The site on TsaE, a bacterial tRNA threonylcarbamoyladenosine biosynthesis protein, posed a problem of mixed chemistry. Nonpolar side chains lay among acidic and basic ones and exposed backbone, and an antibody Fv had to accommodate them all on one surface. Every structure and outcome here was a computed prediction, unchecked by experiment.

Target sequence: MKILSKSSDETVRLGEKLGESLRGGEIIALYGDLGGGKTQLTKGLAKGLRIKDNIISPTFVIRRDYRGSALNLLHYDFYRFEVPDQELIESLEEGINPDNVTVIEWAERVEKYLPRDTIKITFHYVSENEREIEVKGVSF

Starting Fv: VH: EVQLVESGGGLVQPGGSLRLSCAASGFTYPVKSFHWVRQAPGKGLEWVASINTSGDDPSYADSVKGRFTISADTSKNTAYLQMNSLRAEDTAVYYCARTYLYSLDYWGQGTLVTVSS VL: DIQMTQSPSSLSASVGDRVTITCRASQSDTFFLAWYQQKPGKAPKLLIYSSSHLQSGVPSRFSGSRSGTDFTLTISSLQPEDFATYYCQQLDGDSYTFGQGTKVEIK

Predicted structure:
């Protein structure tokens, strides 16, 4: 499905609706350029999962884990890696279980490791305050 | 009770057609991905086809491309396998399965397809 | 083209034995490997997902591990109900690939 978002708040609300629909074990791959709204969607996602922590992009540390009352959020950012090492990719696999939701920024870097049923979200620039957000692999 | 129930198997001549169905029931949420996996008598498991119902995104094993078509009716939580130009080597028990956690966590009991003269 | 080579093709064991089954992938970037158990006349049953995670309802005597391209299913103390055929399976892009199976029989 395709959704026009006219503000960061609308992007956060979209993430929140998505997070409320998740059951555990999902991988959510985010695509698009810097400043496209990937971290804003992730903040919404955390709200929908009932996570209280402030979401900070893990660009330099690669991964941050957030504990929720029902589901945990594993937040990856591969911006700085062209070729992730084997241990990092194995950590992605190990994080897949019913208790976790995994969100990946710059998922292009790990595309060949992603399962077919990965939820894919692509941000397309429309204007300074507008993005078209394409969501594949889930309905909500 | 959670179930996947296959139907539509039977005896068919080479070159013939059959349509298999897989009805899902008792799941909390609609099945997002259906798979067909077959097992020839005395042989191992062979993946045949899958469909992601959110994107209507079918995939096929090379051995069945162009002959088999997978489809789904999300309103009925049911997948179908249309099998055309059947060959003797297509003789197998056909299992329906669903994906969870990127593995096949629920399987039906299977339906037998026999292709012989 | 990823190939899964499962070994042994069969084994004989006694109740209480430690049983190890190996699945070797042809490429080092193989992930999301699963293990299934199948009894004669029955559908396969998922045991292990993502190489090492135990499926709900599966006894803790089953475990999975990975070392490089070698994936291992271990049954720490074989029980009478564990005599079955075991398959590994991995996801290869859009398709699933199964090992040829390992039959575990009573000695």
């Amino acid at each position: 499905m395709k959704i026009l978002s006219k503000s960061s708040d609308e992007t956060v609300r979209l993430g929140e609706k998505l997070g409320e629909s998740l059951r555990g074990g999902e991988i959510i791959a985010l695509y698009g350029d810097l400043g496209g709204g990937k971290t804003q969607l992730t903040k919404g996602l955390a709200k929908g999962l009932r996570i209280k922590d402030n979401i900070i992009s893990p660009t330099f540390v690669i991964r941050r884990d957030y504990r929720g009352s029902a589901l945990n959020l594993l937040h990856y950012d591969f911006y700085r890696f062209e070729v992730p090492d084997q241990e990092l990719i194995e950590s992605l696999e190990e994080g897949i279980n019913p208790d976790n939701v995994t969100v990946i920024e710059w998922a292009e870097r790990v595309e060949k490791y992603l399962p077919r049923d990965t939820i894919k979200i692509t941000f397309h620039y429309v204007s300074e305050n507008e993005r078209e957000i394409e969501v594949k692999g889930v309905s909500f | 009770e959670v179930q996947l129930v296959e139907s539509g198997g039977g005896l068919v001549q080479p070159g013939g057609s059959l349509r298999l169905s897989c009805a899902a029931s008792g799941f909390t949420y609609p099945v997002k991905s259906f798979h067909w996996v077959r097992q020839a008598p005395g042989k191992g498991l062979e993946w045949v086809a899958s469909i992601n119902t959110s994107g209507d995104d079918p995939s096929y094993a090379d051995s069945v491309k162009g002959r088999f078509t997978i489809s789904a009716d999300t309103s009925k939580n049911t997948a179908y396998l249309q099998m055309n130009s059947l060959r003797a080597e297509d003789t197998a028990v056909y299992y329906c399965a669903r994906t969870y956690l990127y593995s096949l966590d629920y399987w039906g009991q299977g339906t037998l397809v026999t292709v012989s003269s | 083209d990823i190939q899964m080579t499962q070994s042994p093709s069969s084994l004989s064991a006694s109740v209480g034995d430690r049983v190890t089954i190996t699945c070797r992938a042809s490429q080092s970037d193989t992930f999301f490997l699963a293990w299934y158990q199948q009894k004669p006349g029955k559908a396969p049953k998922l045991l292990i997902y993502s190489s090492s995670h135990l499926q709900s309802g599966v006894p803790s005597r089953f475990s999975g591990s990975r070392s490089g391209t070698d994936f291992t299913l271990t049954i720490s103390s074989l029980q009478p109900e564990d005599f079955a055929t075991y398959y590994c399976q991995q996801l290869d892009g859009d398709s699933y690939t199964f090992g040829q199976g390992t039959k575990v029989e009573i000695k």

Numbering runs sequentially along each chain rather than by an antibody scheme. Binder residues carry VH or VL, and all others belong to the target.

In the starting model, VH CDR-H3 lay against I27, I96, P98 and P115, while CDR-H2 reached R116, G137 and V138. VL covered the helical stretch from Q86 to E94, along with Y113. Each step was compared with the baseline, the best design up to that point.

Step 1 was VH G55→D, at a CDR-H2 glycine with no persistent target contact. Versus the baseline, it was predicted to bind better. The aspartate hydrogen-bonded to the backbone of G137, probably giving the loop an extra anchor. Elsewhere, VH Y100 lost its bond to the G24 backbone and VL H53 gained one to the I96 backbone. The mutation entered the baseline.

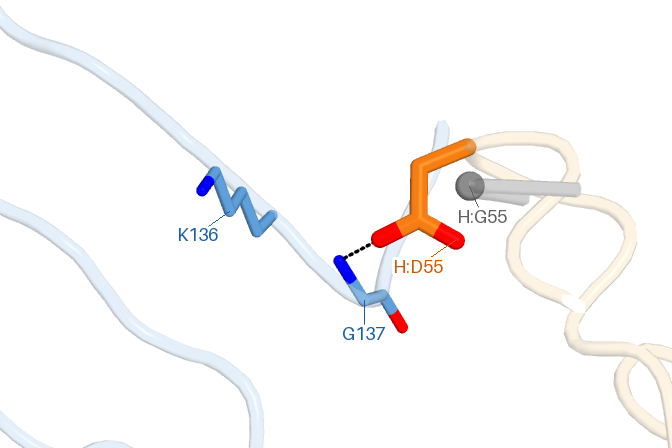
VH G55→D near K136 and G137, with the old side chain gray, the new one orange and target residues blue. Throughout, dashed lines are the polar contacts of just the one model drawn; some don't hold up in repeat predictions, and the text doesn't count them.

Step 2 combined VH S54→T/D57→N/Y102→S. VH S54 had touched G137 and V138, and VH D57 had formed a salt bridge with R116. VH Y102 had rested against I27, I96, P115 and D117, hydrogen-bonding to the I27 backbone. The predicted effect on binding was detrimental. The serine reached only P115, the asparagine traded the salt bridge for a backbone hydrogen bond, and the threonine touched only G137. Losing the ring plausibly mattered, though the mutations could not be separated.

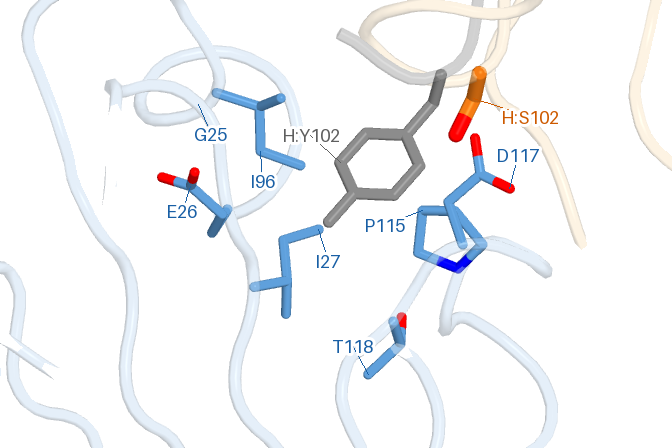
VH Y102→S beside I27, I96, P115 and D117.

Step 3 introduced VH D57→G/L101→F with VL S50→A. The old residues had, respectively, paired with R116, nestled against G25, N97 and P98, and hydrogen-bonded to the E93 backbone. The variant's predicted affinity sank far below the baseline. No reliable bound arrangement emerged, so contacts could not show whether the lost polar groups or the bulkier ring were responsible.

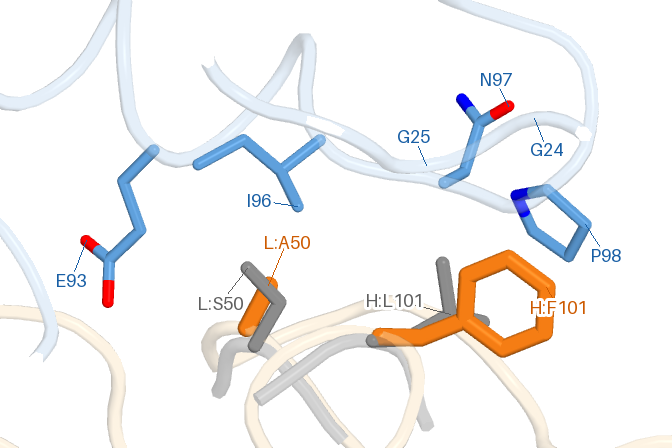
VH L101→F and VL S50→A, with G25, E93, N97 and P98.

Step 4 was VH H35→K, at a CDR-H1 histidine that only grazed D117. If tested, it would be expected to come out behind the baseline. The lysine did form a salt bridge with D117, while VL H53 lost its bond to I96. Stripping water from a charge in this normally sheltered position may have cost more than the ion pair returned.

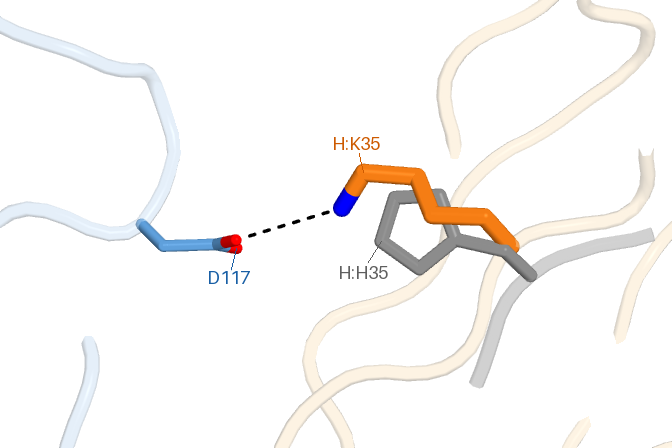
VH H35→K next to D117.

Step 5, VH S54→R, replaced the small CDR-H2 residue lying against G137 and V138. This mutation greatly weakened predicted affinity. The arginine kept those contacts but brought its positive charge close to R23, making repulsion the likely cause.

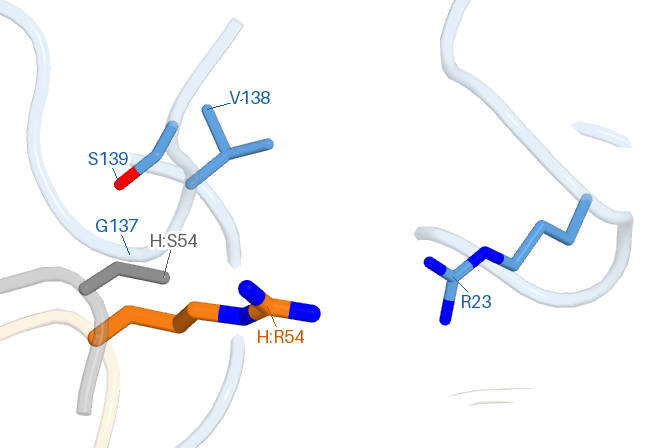
VH S54→R among R23, G137, V138 and S139.

Step 6, VH L101→E, changed the CDR-H3 leucine that sat against G25, N97 and P98. When it was introduced, modelled binding was severely weakened. The complex could not be placed with confidence, so any explanation was tentative. A carboxylate would presumably be poorly solvated where leucine had covered backbone and a proline ring.

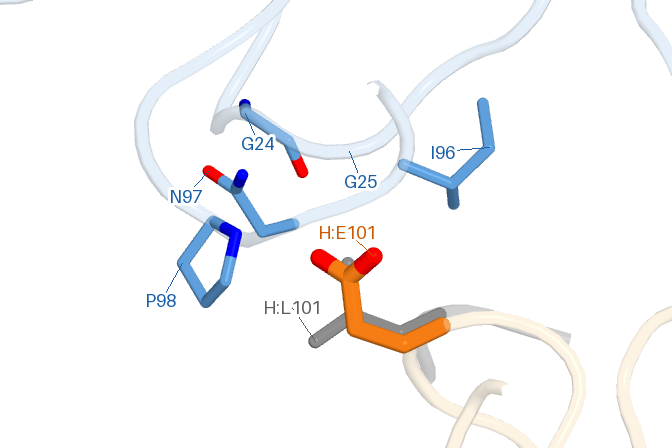
VH L101→E with G25, I96, N97 and P98.

Step 7 was VH Y100→S, at a tyrosine that now merely brushed R23, G24 and P98. Versus the baseline, it was predicted to bind about equally well. The serine made no lasting contact, suggesting that this ring had contributed little. The baseline kept its tyrosine.

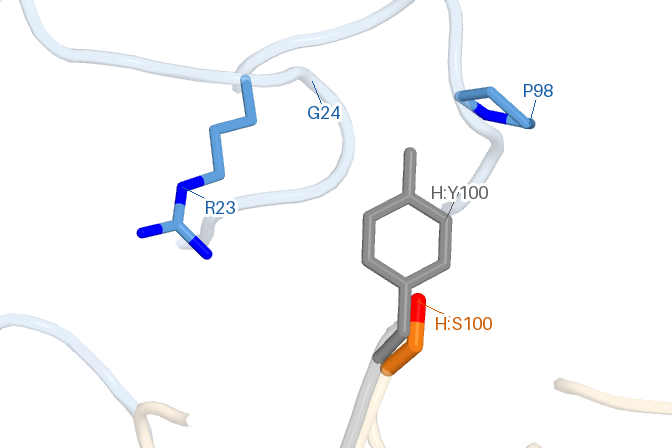
VH Y100→S near R23, G24 and P98.

Step 8 joined VH S54→T, beside G137 and V138, to VL F31→Q/F32→R in CDR-L1. VL F31 had covered I89, L92, E93 and Y113. VL F32 had touched I27, I96 and P115, with a backbone hydrogen bond to E93. The computed effect on binding was detrimental. The threonine kept the serine's contacts, the glutamine hydrogen-bonded to Q86, and the arginine bonded to the Y113 backbone. However, the two VL positions no longer reached I27, L92 or I96, and VL R66 lost its salt bridge to E93. The new polar bonds probably did not repay the lost nonpolar cover, although no mutation was isolated.

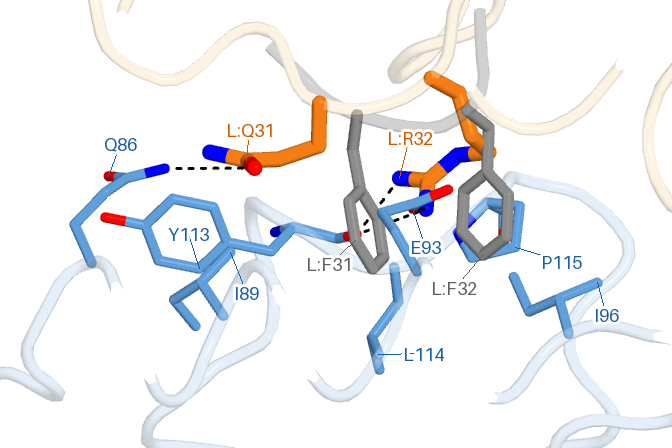
VL F31→Q/F32→R with Q86, I89, E93, I96, Y113 and P115.

Step 9, VH Y102→F, removed the hydroxyl from the ring that lay against I27, I96, P115 and D117 and hydrogen-bonded to the I27 backbone. The variant's predicted affinity rose above the baseline. Phenylalanine kept all that packing without the bond, and VL F32 gained contact with L92. The hydroxyl's bond may not have covered the cost of burying it. This mutation joined VH G55→D in the baseline.

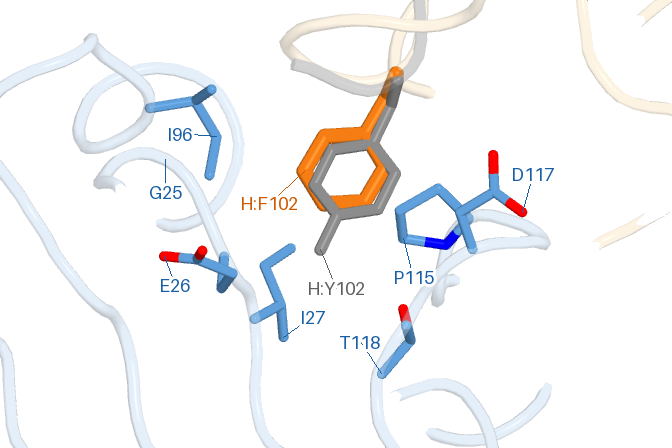
VH Y102→F beside I27, I96, P115 and D117.

Step 10 combined VH S54→T/F102→Y with VL L91→A. The serine had touched G137 and V138, the phenylalanine I27, I96, P115 and D117, and the CDR-L3 leucine P115. If tested, the variant would be expected to fall far behind the baseline. The threonine's contacts matched the serine's and the tyrosine regained its bond to I27, but the alanine no longer reached P115. VH L101 also slipped off I96. Reversing step 9 likely explained some of the drop, and a gap beside P115 may have added to it.

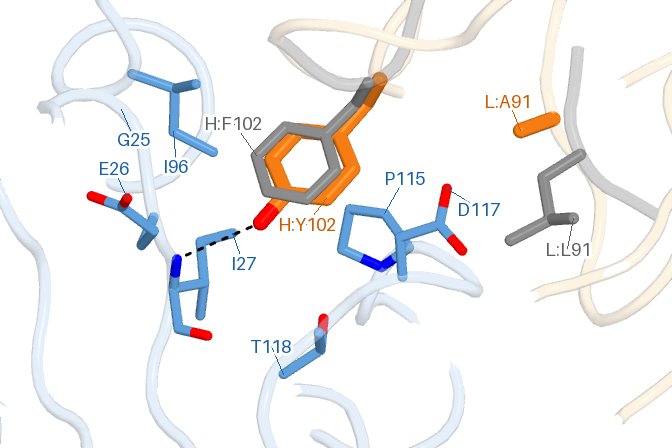
VH F102→Y and VL L91→A, with I27, I96, P115 and D117.

Step 11, VH F102→L, put an aliphatic side chain in place of the ring contacting I27, I96, P115 and D117. This sharply weakened predicted affinity. Leucine reached only I96 and P115, and VL F32 lost I27 and L92. Hydrophobicity alone seemed insufficient: the pocket apparently needed the ring's length and flat shape, consistent with serine's short reach in step 2.

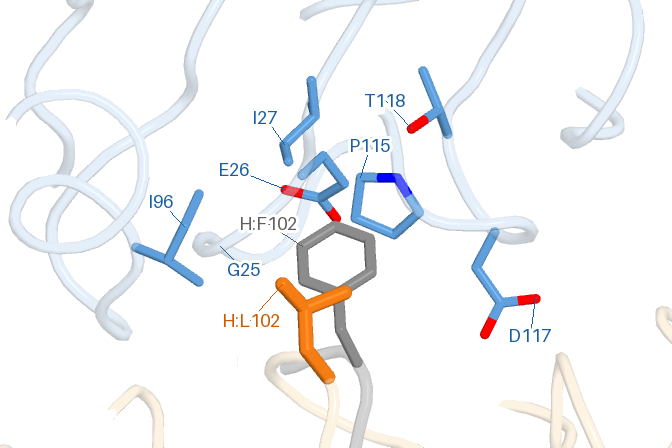
VH F102→L beside I27, I96, P115 and D117.

Step 12 was VH S59→M/L101→Q with VL D29→Q. VH S59 had skimmed R116, VH L101 had lain against G25, I96, N97 and P98, and VL D29 had touched Y113. When these were introduced, modelled binding was greatly weakened. The methionine settled against R116, and VL Q29 shifted to K112. VH Q101 hydrogen-bonded to the G24 backbone but kept only P98 of the leucine's partners. That lost packing was a plausible cause, in line with step 6, though the other mutations could have contributed.

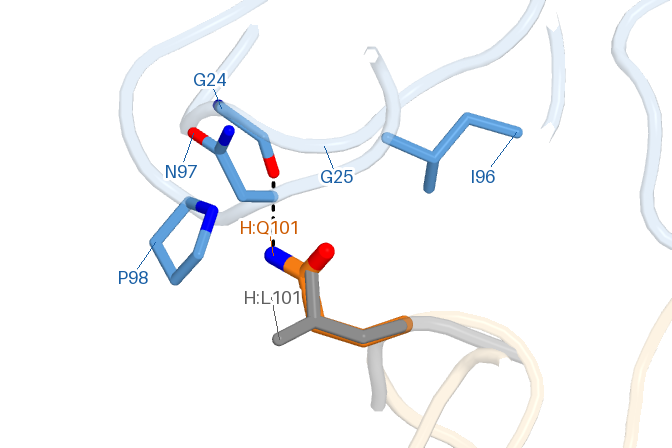
VH L101→Q with G24, G25, I96, N97 and P98.

Step 13 was VH D57→L, at an aspartate that in this baseline met R116 through a backbone hydrogen bond. Versus the baseline, it was predicted to bind worse. The backbone bond survived, but VH D55 lost its hold on G137. Leucine, like the asparagine and glycine tried earlier, also lacked a negative charge to complement R116, which may have contributed.

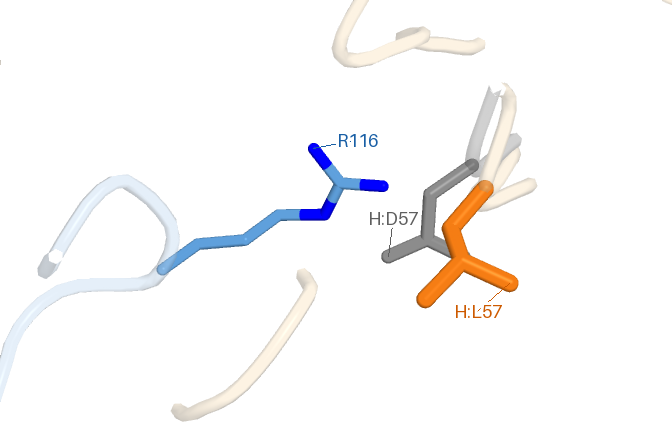
VH D57→L next to R116.

Step 14 combined VH K32→V with VL T30→V/D92→L, at positions that had no persistent target contact. The predicted effect on binding was favorable. VL L92, in CDR-L3, now lay against Y113, while VH V32 just reached G137 and VL V30 still made no steady contact. Added nonpolar cover on Y113 could have helped, as could removing a lysine that had been near R23 in the starting model. None could be credited alone, and all were carried forward.

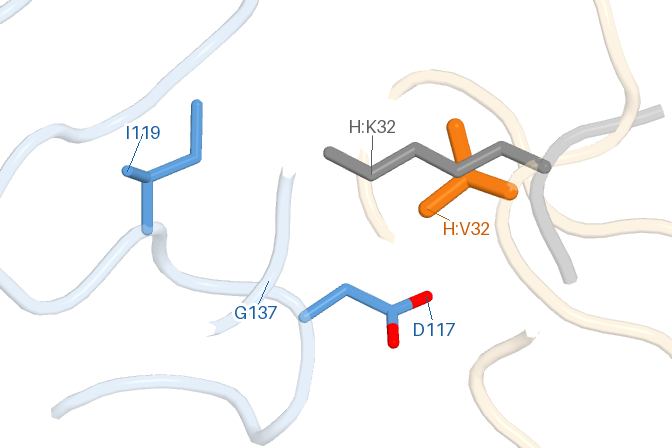
VH K32→V near D117, I119 and G137.

The best design overall carried VH K32→V/G55→D/Y102→F and VL T30→V/D92→L. It was predicted to bind far better than the start, with a confidently modelled interface.

Final Fv: VH: EVQLVESGGGLVQPGGSLRLSCAASGFTYPVVSFHWVRQAPGKGLEWVASINTSDDDPSYADSVKGRFTISADTSKNTAYLQMNSLRAEDTAVYYCARTYLFSLDYWGQGTLVTVSS VL: DIQMTQSPSSLSASVGDRVTITCRASQSDVFFLAWYQQKPGKAPKLLIYSSSHLQSGVPSRFSGSRSGTDFTLTISSLQPEDFATYYCQQLLGDSYTFGQGTKVEIK

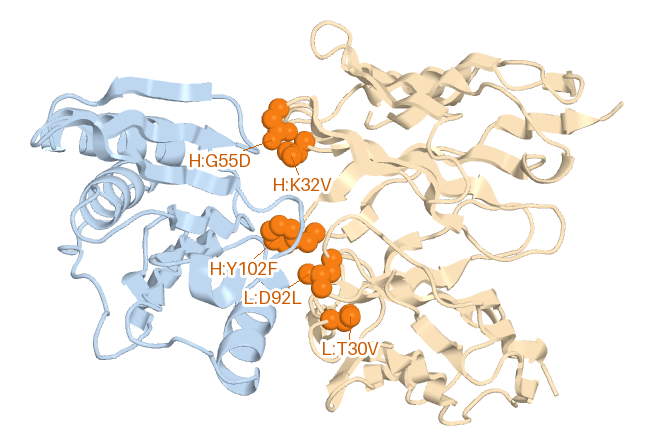
The final complex, with the target pale blue, the binder pale orange and side chains that differ from the start as orange spheres.

Taken together, the predictions favored a nonpolar center over I27, I96, P98 and P115. VH 102 did best as phenylalanine, ahead of both tyrosine and leucine, and no replacement improved on leucine at VH 101. Evidence from combined mutations also supported phenylalanines at VL 31 and 32 along the helix, leucine at VL 91 beside P115, and leucine at VL 92 against Y113. VH 100 tolerated a much smaller side chain.

Around that center, the models favored aspartate at VH 55 for the G137 backbone and at VH 57 beside R116. VL D94 also paired with R116 and VL R66 with E90 and E93, while neutral VH S33, N52 and T99 hydrogen-bonded to D117, though none of these was varied. The predictions argued against arginine at VH 54 near R23, lysine at VH 35 despite its salt bridge, and giving up central nonpolar packing for charges or new hydrogen bonds.